# Shaping an antibody against a Gluconobacter UPF0033 protein

The binder, an antibody Fv, covers a stretch of β-sheet and an adjoining arginine-rich helical surface on a UPF0033 domain-containing protein from Gluconobacter. The strands present hydrophobic side chains, glutamates and exposed backbone.

Target sequence: MTKNDINVLDVRHLICPMTTVHVRLRLDNMTSGEVINILVKGEEPRRNVASSIRSLGHEILETSGTSEAAEDYCFRVVKA

Starting binder: VH: QVQLVQSGAEVKKPGASVKVSCKASGYTLTNDLVNWVRQAPGQGLEWMGLIAAKYGILNYAQKLQGRVTMTTDTSTSTAYMELRSLRSDDTAVYYCARRKVMRYELYWGQGTLVTVSS VL: DIQMTQSPSSLSASVGDRVTITCKASQNIDIILGWYQQKPGKAPKRLIYSANKLESGVPSRFSGSGSGTEFTLTISNLQPEDFATYYCQQYDEIPYTFGQGTKLEIK

Predicted starting complex, target first:
Amino acid sequence: MTKNDINVLDVRHLICPMTTVHVRLRLDNMTSGEVINILVKGEEPRRNVASSIRSLGHEILETSGTSEAAEDYCFRVVKA
Amino acid sequence: QVQLVQSGAEVKKPGASVKVSCKASGYTLTNDLVNWVRQAPGQGLEWMGLIAAKYGILNYAQKLQGRVTMTTDTSTSTAYMELRSLRSDDTAVYYCARRKVMRYELYWGQGTLVTVSS
Amino acid sequence: DIQMTQSPSSLSASVGDRVTITCKASQNIDIILGWYQQKPGKAPKRLIYSANKLESGVPSRFSGSGSGTEFTLTISNLQPEDFATYYCQQYDEIPYTFGQGTKLEIK
């Protein structure tokens, strides 16, 4: 597996609760140890998605983004 | 029991490079998150960067971008931080701080003093 | 970058006292905040993660609270070994950043 083979879920076009529903469904279909980048837009989805991921037992390895420009955030998540 | 042992103190001239090692015993370095943190004399803590090679993570503090390289060697359970083009304001104690992904217990190395003087 | 502002920069207290150290983030970091203790010549030691969860082996006289942008570290029944410098750190968004530190001195 190379660094450039990145699994991505983009939910920036959704609003809660659909953002967390889609995130949970994708994570449920992954195997333990798999990594995914999850793209969200807005403060509310950022907080809700992060909380949902953690409550399900997965780990957010890092969050990157810029709140000044477009409120886009990328979570790099490892499936428990 | 996990122990992190860093390489010994170094004295460097401006323009040189330094490579600090951080060797783990008591576990294997396969799913580690390794942070590097430095502290200039009498100053606070400064995050330098993060590497988790298994997970494709490599992030450097912006002010160090271009001068720092962080790597790992899983066969020796050792993490490395190399800082190039040293300046006098790079004089600091350099710490590694490591944890396994999916675990929250954080381990620190003893620190490595790097002195940059003419 | 998320700026972390600690207050006070230093304080003096006596054994047995209750002290509070405050940390303010320049943006919402949820609960993704840690508190560290550092004694002279030693590596930092994390006391608290996720704003209010104690590390294993840390005495219950240490407690953390807060969410969003404002956080506190409280030390009750201050002991001689608690005189040190304390730092908060956000690890919600890279680059991770520390507060400037609070030096707790014996009165």

All structures and binding effects described here are computed rather than measured. H: and L: mark the binder's heavy and light chains, unprefixed residues belong to the target, and numbering runs sequentially along each chain. Each round modifies the parent, the best design so far.

## Round 1: H:R99D/L:N28T

Problem: What does H:R99D/L:N28T do to binding?

Solution: It is expected to reduce affinity greatly. In CDR-H3, H:Arg99 forms a salt bridge with Glu59, while L:Asn28 in CDR-L1 only grazes the helical surface. The variant cannot be placed reliably. Aspartate may repel Glu59, although that change is not tested alone.

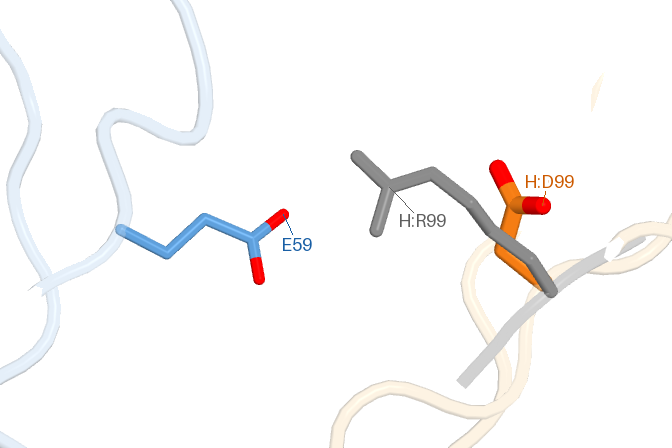
H:R99D is overlaid on the parent's pose near Glu59, with the old side chain gray, the new one orange and the target blue. Throughout, dashed lines are the polar contacts of just the one model drawn; the description keeps to bonds found in a majority of the models.

## Round 2: H:Y55P/H:R99I/L:Y96Q

Problem: How does H:Y55P/H:R99I/L:Y96Q fare?

Solution: The variant is predicted to bind far more weakly. H:Tyr55 in CDR-H2 lies against Val35, Leu61 and Val78, and its backbone hydrogen-bonds to Arg76. L:Tyr96 makes little contact. No dependable pose emerges, but proline may distort the loop, and isoleucine cannot keep the Glu59 salt bridge.

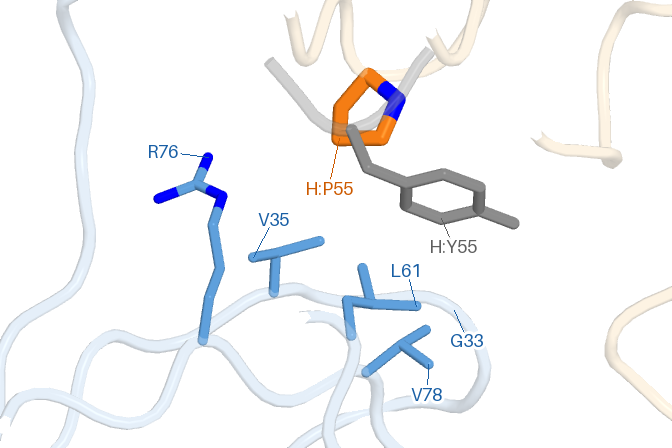
H:Y55P is shown on the parent's pose with Val35, Leu61, Arg76 and Val78.

## Round 3: H:G56Y/H:R99N

Problem: What follows from H:G56Y/H:R99N?

Solution: Much weaker binding is predicted, with no clear binding mode. H:Gly56 sits near Arg76, where a ring may not fit, and neutral asparagine gives up the charge that pairs H:Arg99 with Glu59.

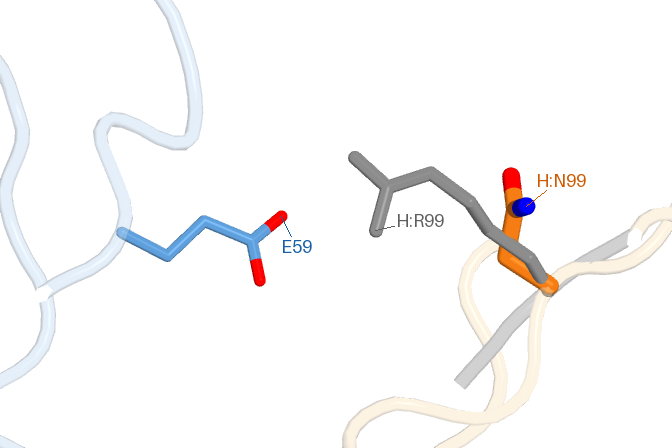
H:R99N appears beside Glu59 in the parent's pose.

## Round 4: H:G56D/H:R99N/L:Q27N/L:D92Y

Problem: How does H:G56D/H:R99N/L:Q27N/L:D92Y affect affinity?

Solution: It is expected to reduce affinity sharply. H:Gly56 and L:Gln27 have little or no contact, but L:Asp92 in CDR-L3 pairs with Arg46, as H:Arg99 does with Glu59. Losing these salt bridges is a plausible cause, though the new pose is uncertain.

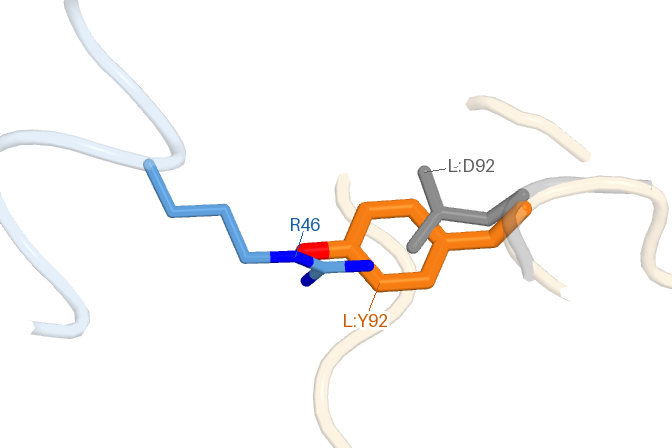
L:D92Y is superimposed on the parent's pose near Arg46.

## Round 5: H:I57D/L:N28W/L:Y96W

Problem: What happens with H:I57D/L:N28W/L:Y96W?

Solution: Binding is predicted to be far weaker, and the complex is poorly defined. H:Ile57 rests against Leu61, Glu62 and Arg76, so aspartate would remove hydrophobic surface and bring like charges together. The tryptophans add bulk at marginal contacts.

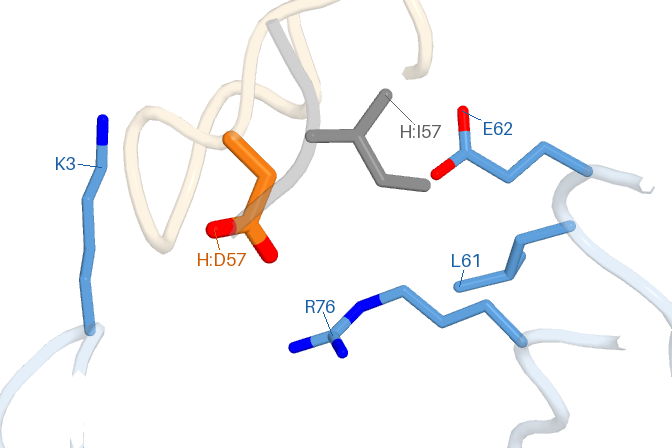
H:I57D is drawn on the parent's pose with Leu61, Glu62 and Arg76.

## Round 6: H:Y55N/H:N59G/L:Y96H

Problem: How does H:Y55N/H:N59G/L:Y96H compare with the parent?

Solution: It is predicted to bind much more weakly. Asparagine probably cannot cover the hydrophobic patch beneath H:Tyr55, and glycine lacks the side chain through which H:Asn59 hydrogen-bonds to Glu62. Without a reliable pose, the histidine's part is unclear.

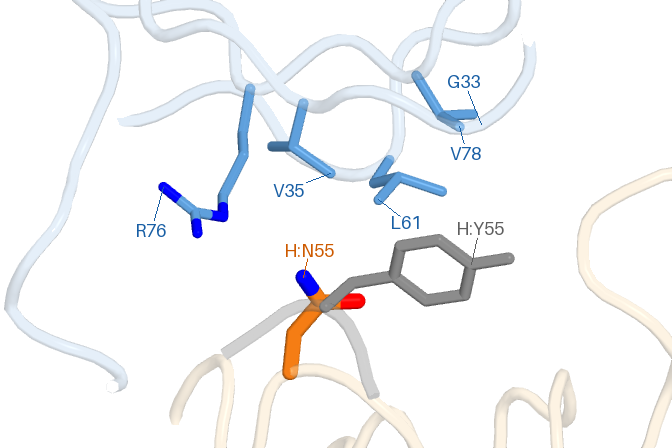
H:Y55N is laid over the parent's pose beside Val35, Leu61 and Val78.

## Round 7: H:I57F/L:I94L

Problem: What is the effect of H:I57F/L:I94L?

Solution: The pair is expected to reduce affinity greatly. L:Ile94 makes a backbone-to-backbone hydrogen bond with Thr63 and touches Ser64. Leucine might disturb this pairing, or phenylalanine might crowd the site of H:Ile57, but no trustworthy model distinguishes these possibilities.

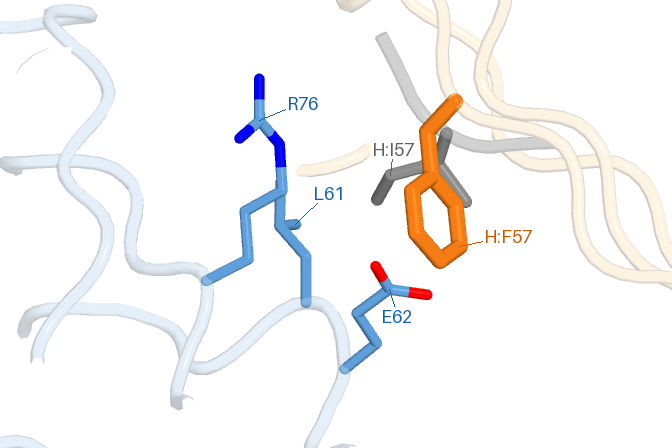
H:I57F is placed in the parent's pose among Leu61, Glu62 and Arg76.

## Round 8: H:M102N/L:I32A/L:D92Y/L:E93D

Problem: How does binding respond to H:M102N/L:I32A/L:D92Y/L:E93D?

Solution: Far weaker binding is predicted, with no settled pose. H:Met102 contacts Glu59 and Ala80, L:Ile32 leans on Arg54, and L:Asp92 and L:Glu93 pair with Arg46. The changes probably erode both packing and charge pairing.

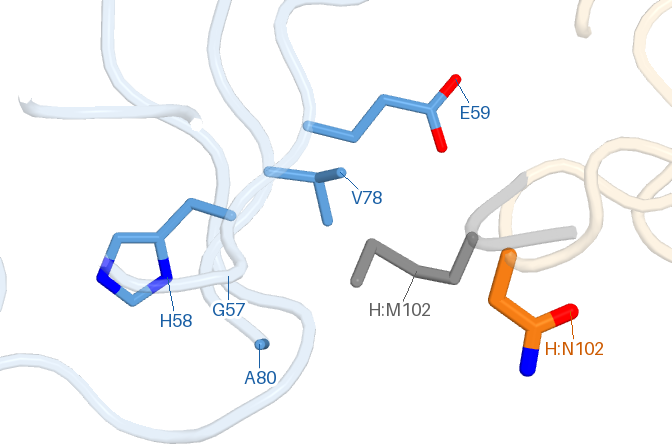
H:M102N is overlaid on the parent's pose near Glu59, Val78 and Ala80.

## Round 9: H:K100R/L:I32Q/L:I94V

Problem: What does H:K100R/L:I32Q/L:I94V do to binding?

Solution: It is expected to enhance affinity and becomes the parent. H:Arg100, like the lysine, has no stable contact, and L:Gln32 still leans on Arg54. L:Val94 loses the Thr63 hydrogen bond and Ser64 contact, only brushing Glu62 and Thr63, while H:Leu33 newly meets Leu61. These contacts do not clearly explain the gain.

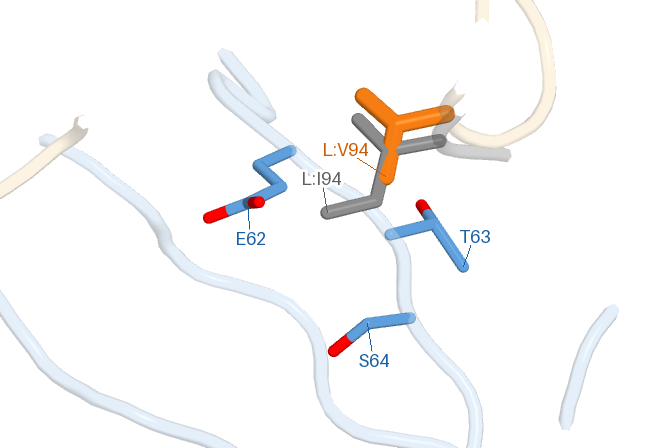
L:I94V is shown with Glu62, Thr63 and Ser64.

## Round 10: H:Y55Q/H:G56T/L:N28L/L:V94T

Problem: How does H:Y55Q/H:G56T/L:N28L/L:V94T fare?

Solution: The variant is predicted to bind far more weakly. In this parent, the backbones of H:Gly56 and L:Asn28 hydrogen-bond to Arg76 and Arg47 respectively, while L:Val94 makes little contact. The new arrangement is uncertain, but losing the H:Tyr55 ring and the glycine's flexibility could unseat CDR-H2.

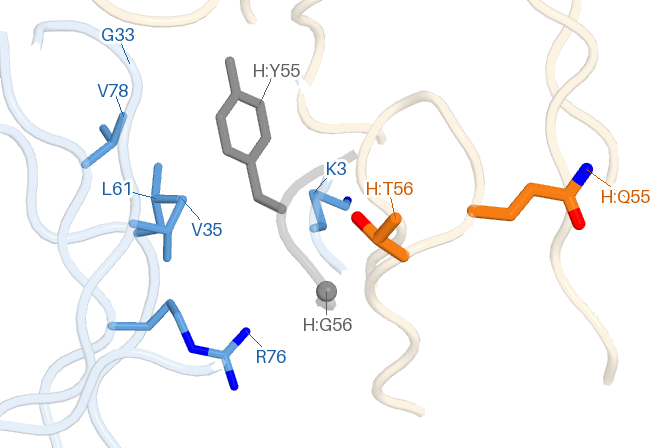
H:Y55Q/H:G56T is drawn on the parent's pose with Val35, Leu61, Arg76 and Val78.

## Round 11: H:I57Y/H:R103K/L:V94R

Problem: What follows from H:I57Y/H:R103K/L:V94R?

Solution: Greatly reduced affinity is expected, and no convincing pose emerges. H:Arg103 and L:Val94 only skim the target, whereas H:Ile57 sits against it. As in round 7, a ring may be too bulky there, though the new L:Arg94 could also interfere.

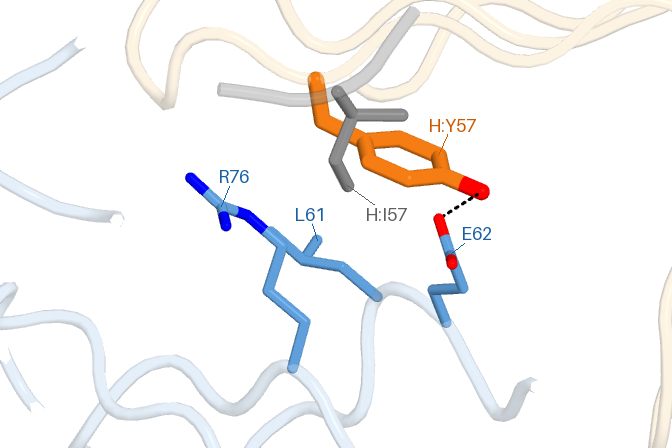
H:I57Y appears with Leu61, Glu62 and Arg76.

## Round 12: H:I57L/L:E93L

Problem: How does H:I57L/L:E93L compare with the parent?

Solution: It is predicted to bind more tightly and is carried forward. H:Leu57 keeps the contacts with Leu61, Glu62 and Arg76. L:Leu93 trades the Arg46 salt bridge for packing against Thr63, Ser64 and Tyr73, and L:Val94 settles against Glu62. Burying this surface may be worth more than the charge pair, although neither change is isolated.

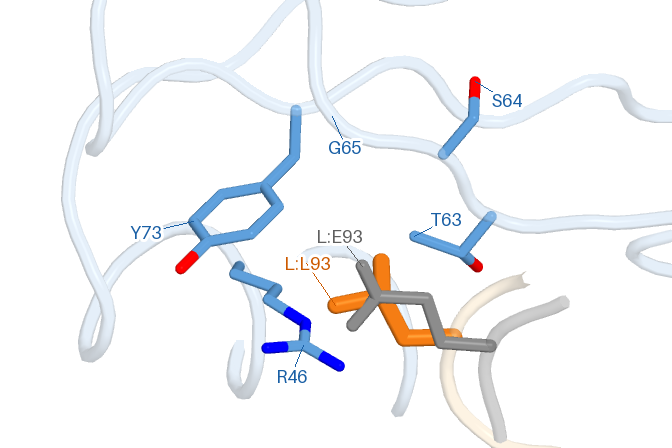
L:E93L is shown with Arg46, Thr63, Ser64 and Tyr73.

## Round 13: H:L33K/H:V34I/H:L58I/L:I31D

Problem: What happens with H:L33K/H:V34I/H:L58I/L:I31D?

Solution: These changes are expected to enhance affinity, and all are kept. In CDR-H1, H:Lys33 replaces leucine's packing against Leu61 with a hydrogen bond to that residue's backbone, which may anchor the strand more precisely. The other changed positions have no lasting contact before or after. Elsewhere, H:Val101 gains contact with Glu59, and L:Asn28 rests against Arg47 while its backbone hydrogen-bonds to Arg46.

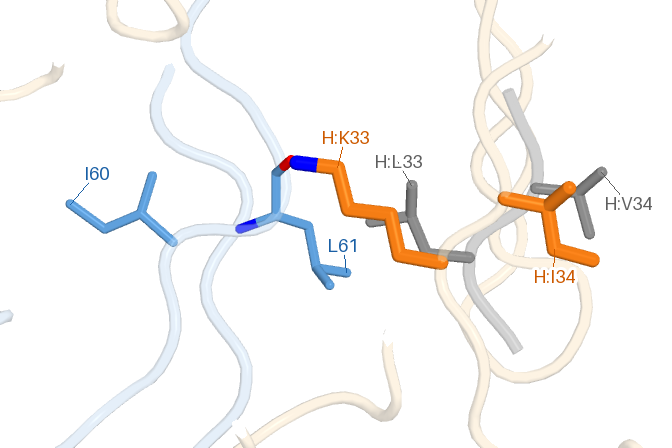
H:L33K/H:V34I is drawn with Ile60 and Leu61.

## Round 14: L:N28Y/L:D92Y

Problem: What is the effect of L:N28Y/L:D92Y?

Solution: Weaker binding is predicted, so the parent stays. L:Tyr28 still touches Arg47 but loses the hydrogen bond to Arg46. L:Tyr92 exchanges the Arg46 salt bridge for packing and adds a backbone hydrogen bond to Thr63. L:Gln27 now hydrogen-bonds to Arg46, while L:Asp30 leaves Arg47. The new neutral contacts apparently do not repay the losses.

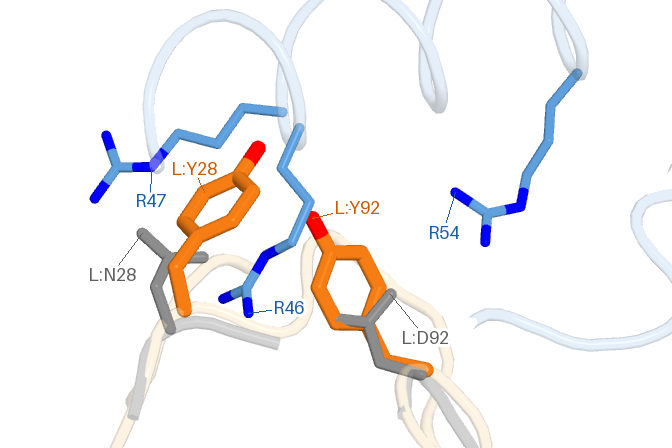
L:N28Y/L:D92Y appears with Arg46, Arg47 and Arg54.

## Round 15: H:K33A/H:M102G/H:Y104T

Problem: How does H:K33A/H:M102G/H:Y104T affect affinity?

Solution: It is expected to reduce affinity greatly. H:Ala33 loses the bond to Leu61. H:Gly102 keeps its backbone hydrogen bond to Glu59 but sheds methionine's packing against His58, Glu59, Val78 and Ala80. Neither H:Tyr104 nor H:Thr104 steadily engages the target. A salt bridge from L:Asp30 to Arg54 also disappears, suggesting that trimming side chains loosens the wider interface.

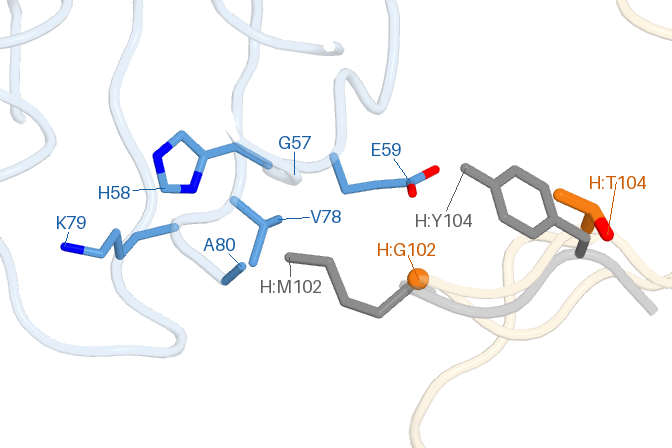
H:M102G/H:Y104T is shown with His58, Glu59, Val78 and Ala80.

## Round 16: H:V101Y/H:M102L

Problem: How does H:V101Y/H:M102L fare?

Solution: The variant is predicted to bind more weakly. H:Tyr101 keeps Glu59, reaches Val78 and hydrogen-bonds to the Lys79 backbone, but gives up valine's contact with Leu61. H:Leu102 holds Glu59 and Ala80 while losing His58 and Val78. Compact valine and flexible methionine seem to follow this surface better.

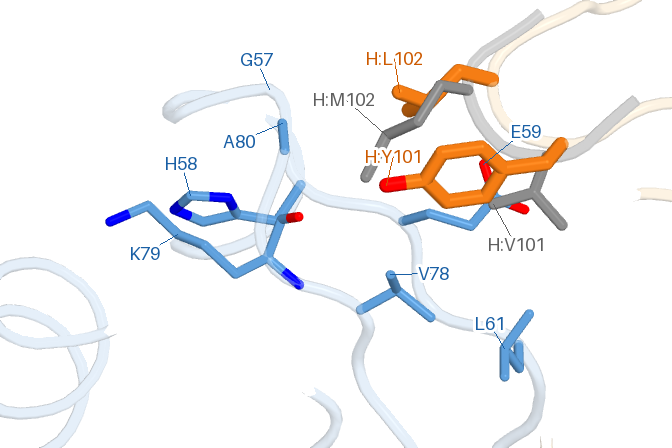
H:V101Y/H:M102L is drawn with His58, Glu59, Leu61, Val78, Lys79 and Ala80.

## Round 17: H:Y55I/H:N59E/L:L93G

Problem: What does H:Y55I/H:N59E/L:L93G do to binding?

Solution: Much weaker binding is predicted, and the variant's placement is unresolved. Isoleucine removes the H:Tyr55 ring, H:Glu59 may repel Glu62 where asparagine makes a hydrogen bond, and glycine removes the L:Leu93 side chain that covers Thr63, Ser64 and Tyr73.

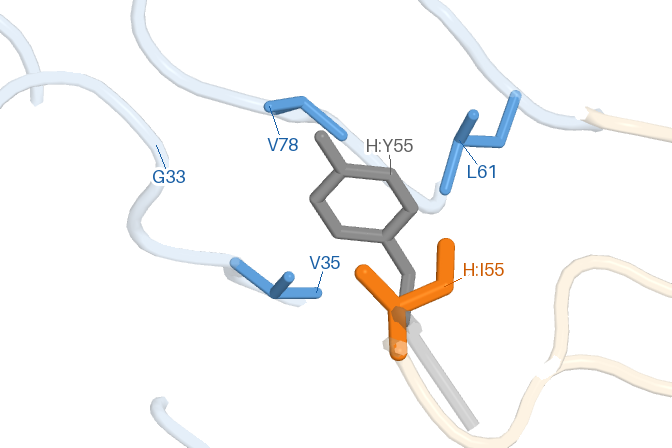
H:Y55I is overlaid on the parent's pose near Val35, Leu61 and Val78.

## The resulting design

The best design comes from round 13 and carries the changes of rounds 9, 12 and 13. It is predicted to bind far more tightly than the starting binder, with a confidently modelled interface.

Final binder: VH: QVQLVQSGAEVKKPGASVKVSCKASGYTLTNDKINWVRQAPGQGLEWMGLIAAKYGLINYAQKLQGRVTMTTDTSTSTAYMELRSLRSDDTAVYYCARRRVMRYELYWGQGTLVTVSS VL: DIQMTQSPSSLSASVGDRVTITCKASQNIDDQLGWYQQKPGKAPKRLIYSANKLESGVPSRFSGSGSGTEFTLTISNLQPEDFATYYCQQYDLVPYTFGQGTKLEIK

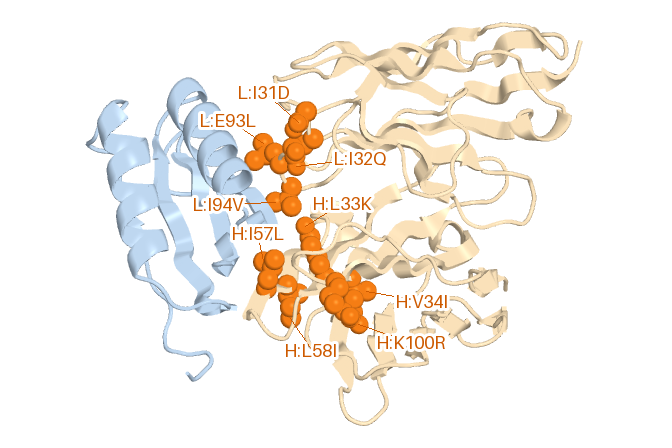
The whole final complex shows the target in pale blue and the binder in pale orange, with side chains that differ from the start as orange spheres.

## What this target wants

On the strands, the predictions favor hydrophobic cover around Leu61 and Val78: aromatic H:Tyr55, aliphatic H:Leu57, compact H:Val101 and long, flexible H:Met102. L:Leu93 extends that cover to Tyr73. Polar partners surround it, with positive H:Arg99 at Glu59, neutral H:Asn59 at Glu62 and H:Lys33 at the Leu61 backbone. The backbones of H:Gly56 and L:Val94 bond to Arg76 and Thr63 in the final model.

On the helical surface, they favor acids facing the arginines, L:Asp92 at Arg46 and L:Asp30 at Arg54, supported by L:Asn28 and L:Gln32.

The predictions argue against replacing H:Arg99, H:Tyr55 or H:Gly56, putting a ring or an acid in place of H:Leu57, shortening H:Met102, or turning L:Asp92 into tyrosine. Because every round combines changes, each single-position preference remains an inference.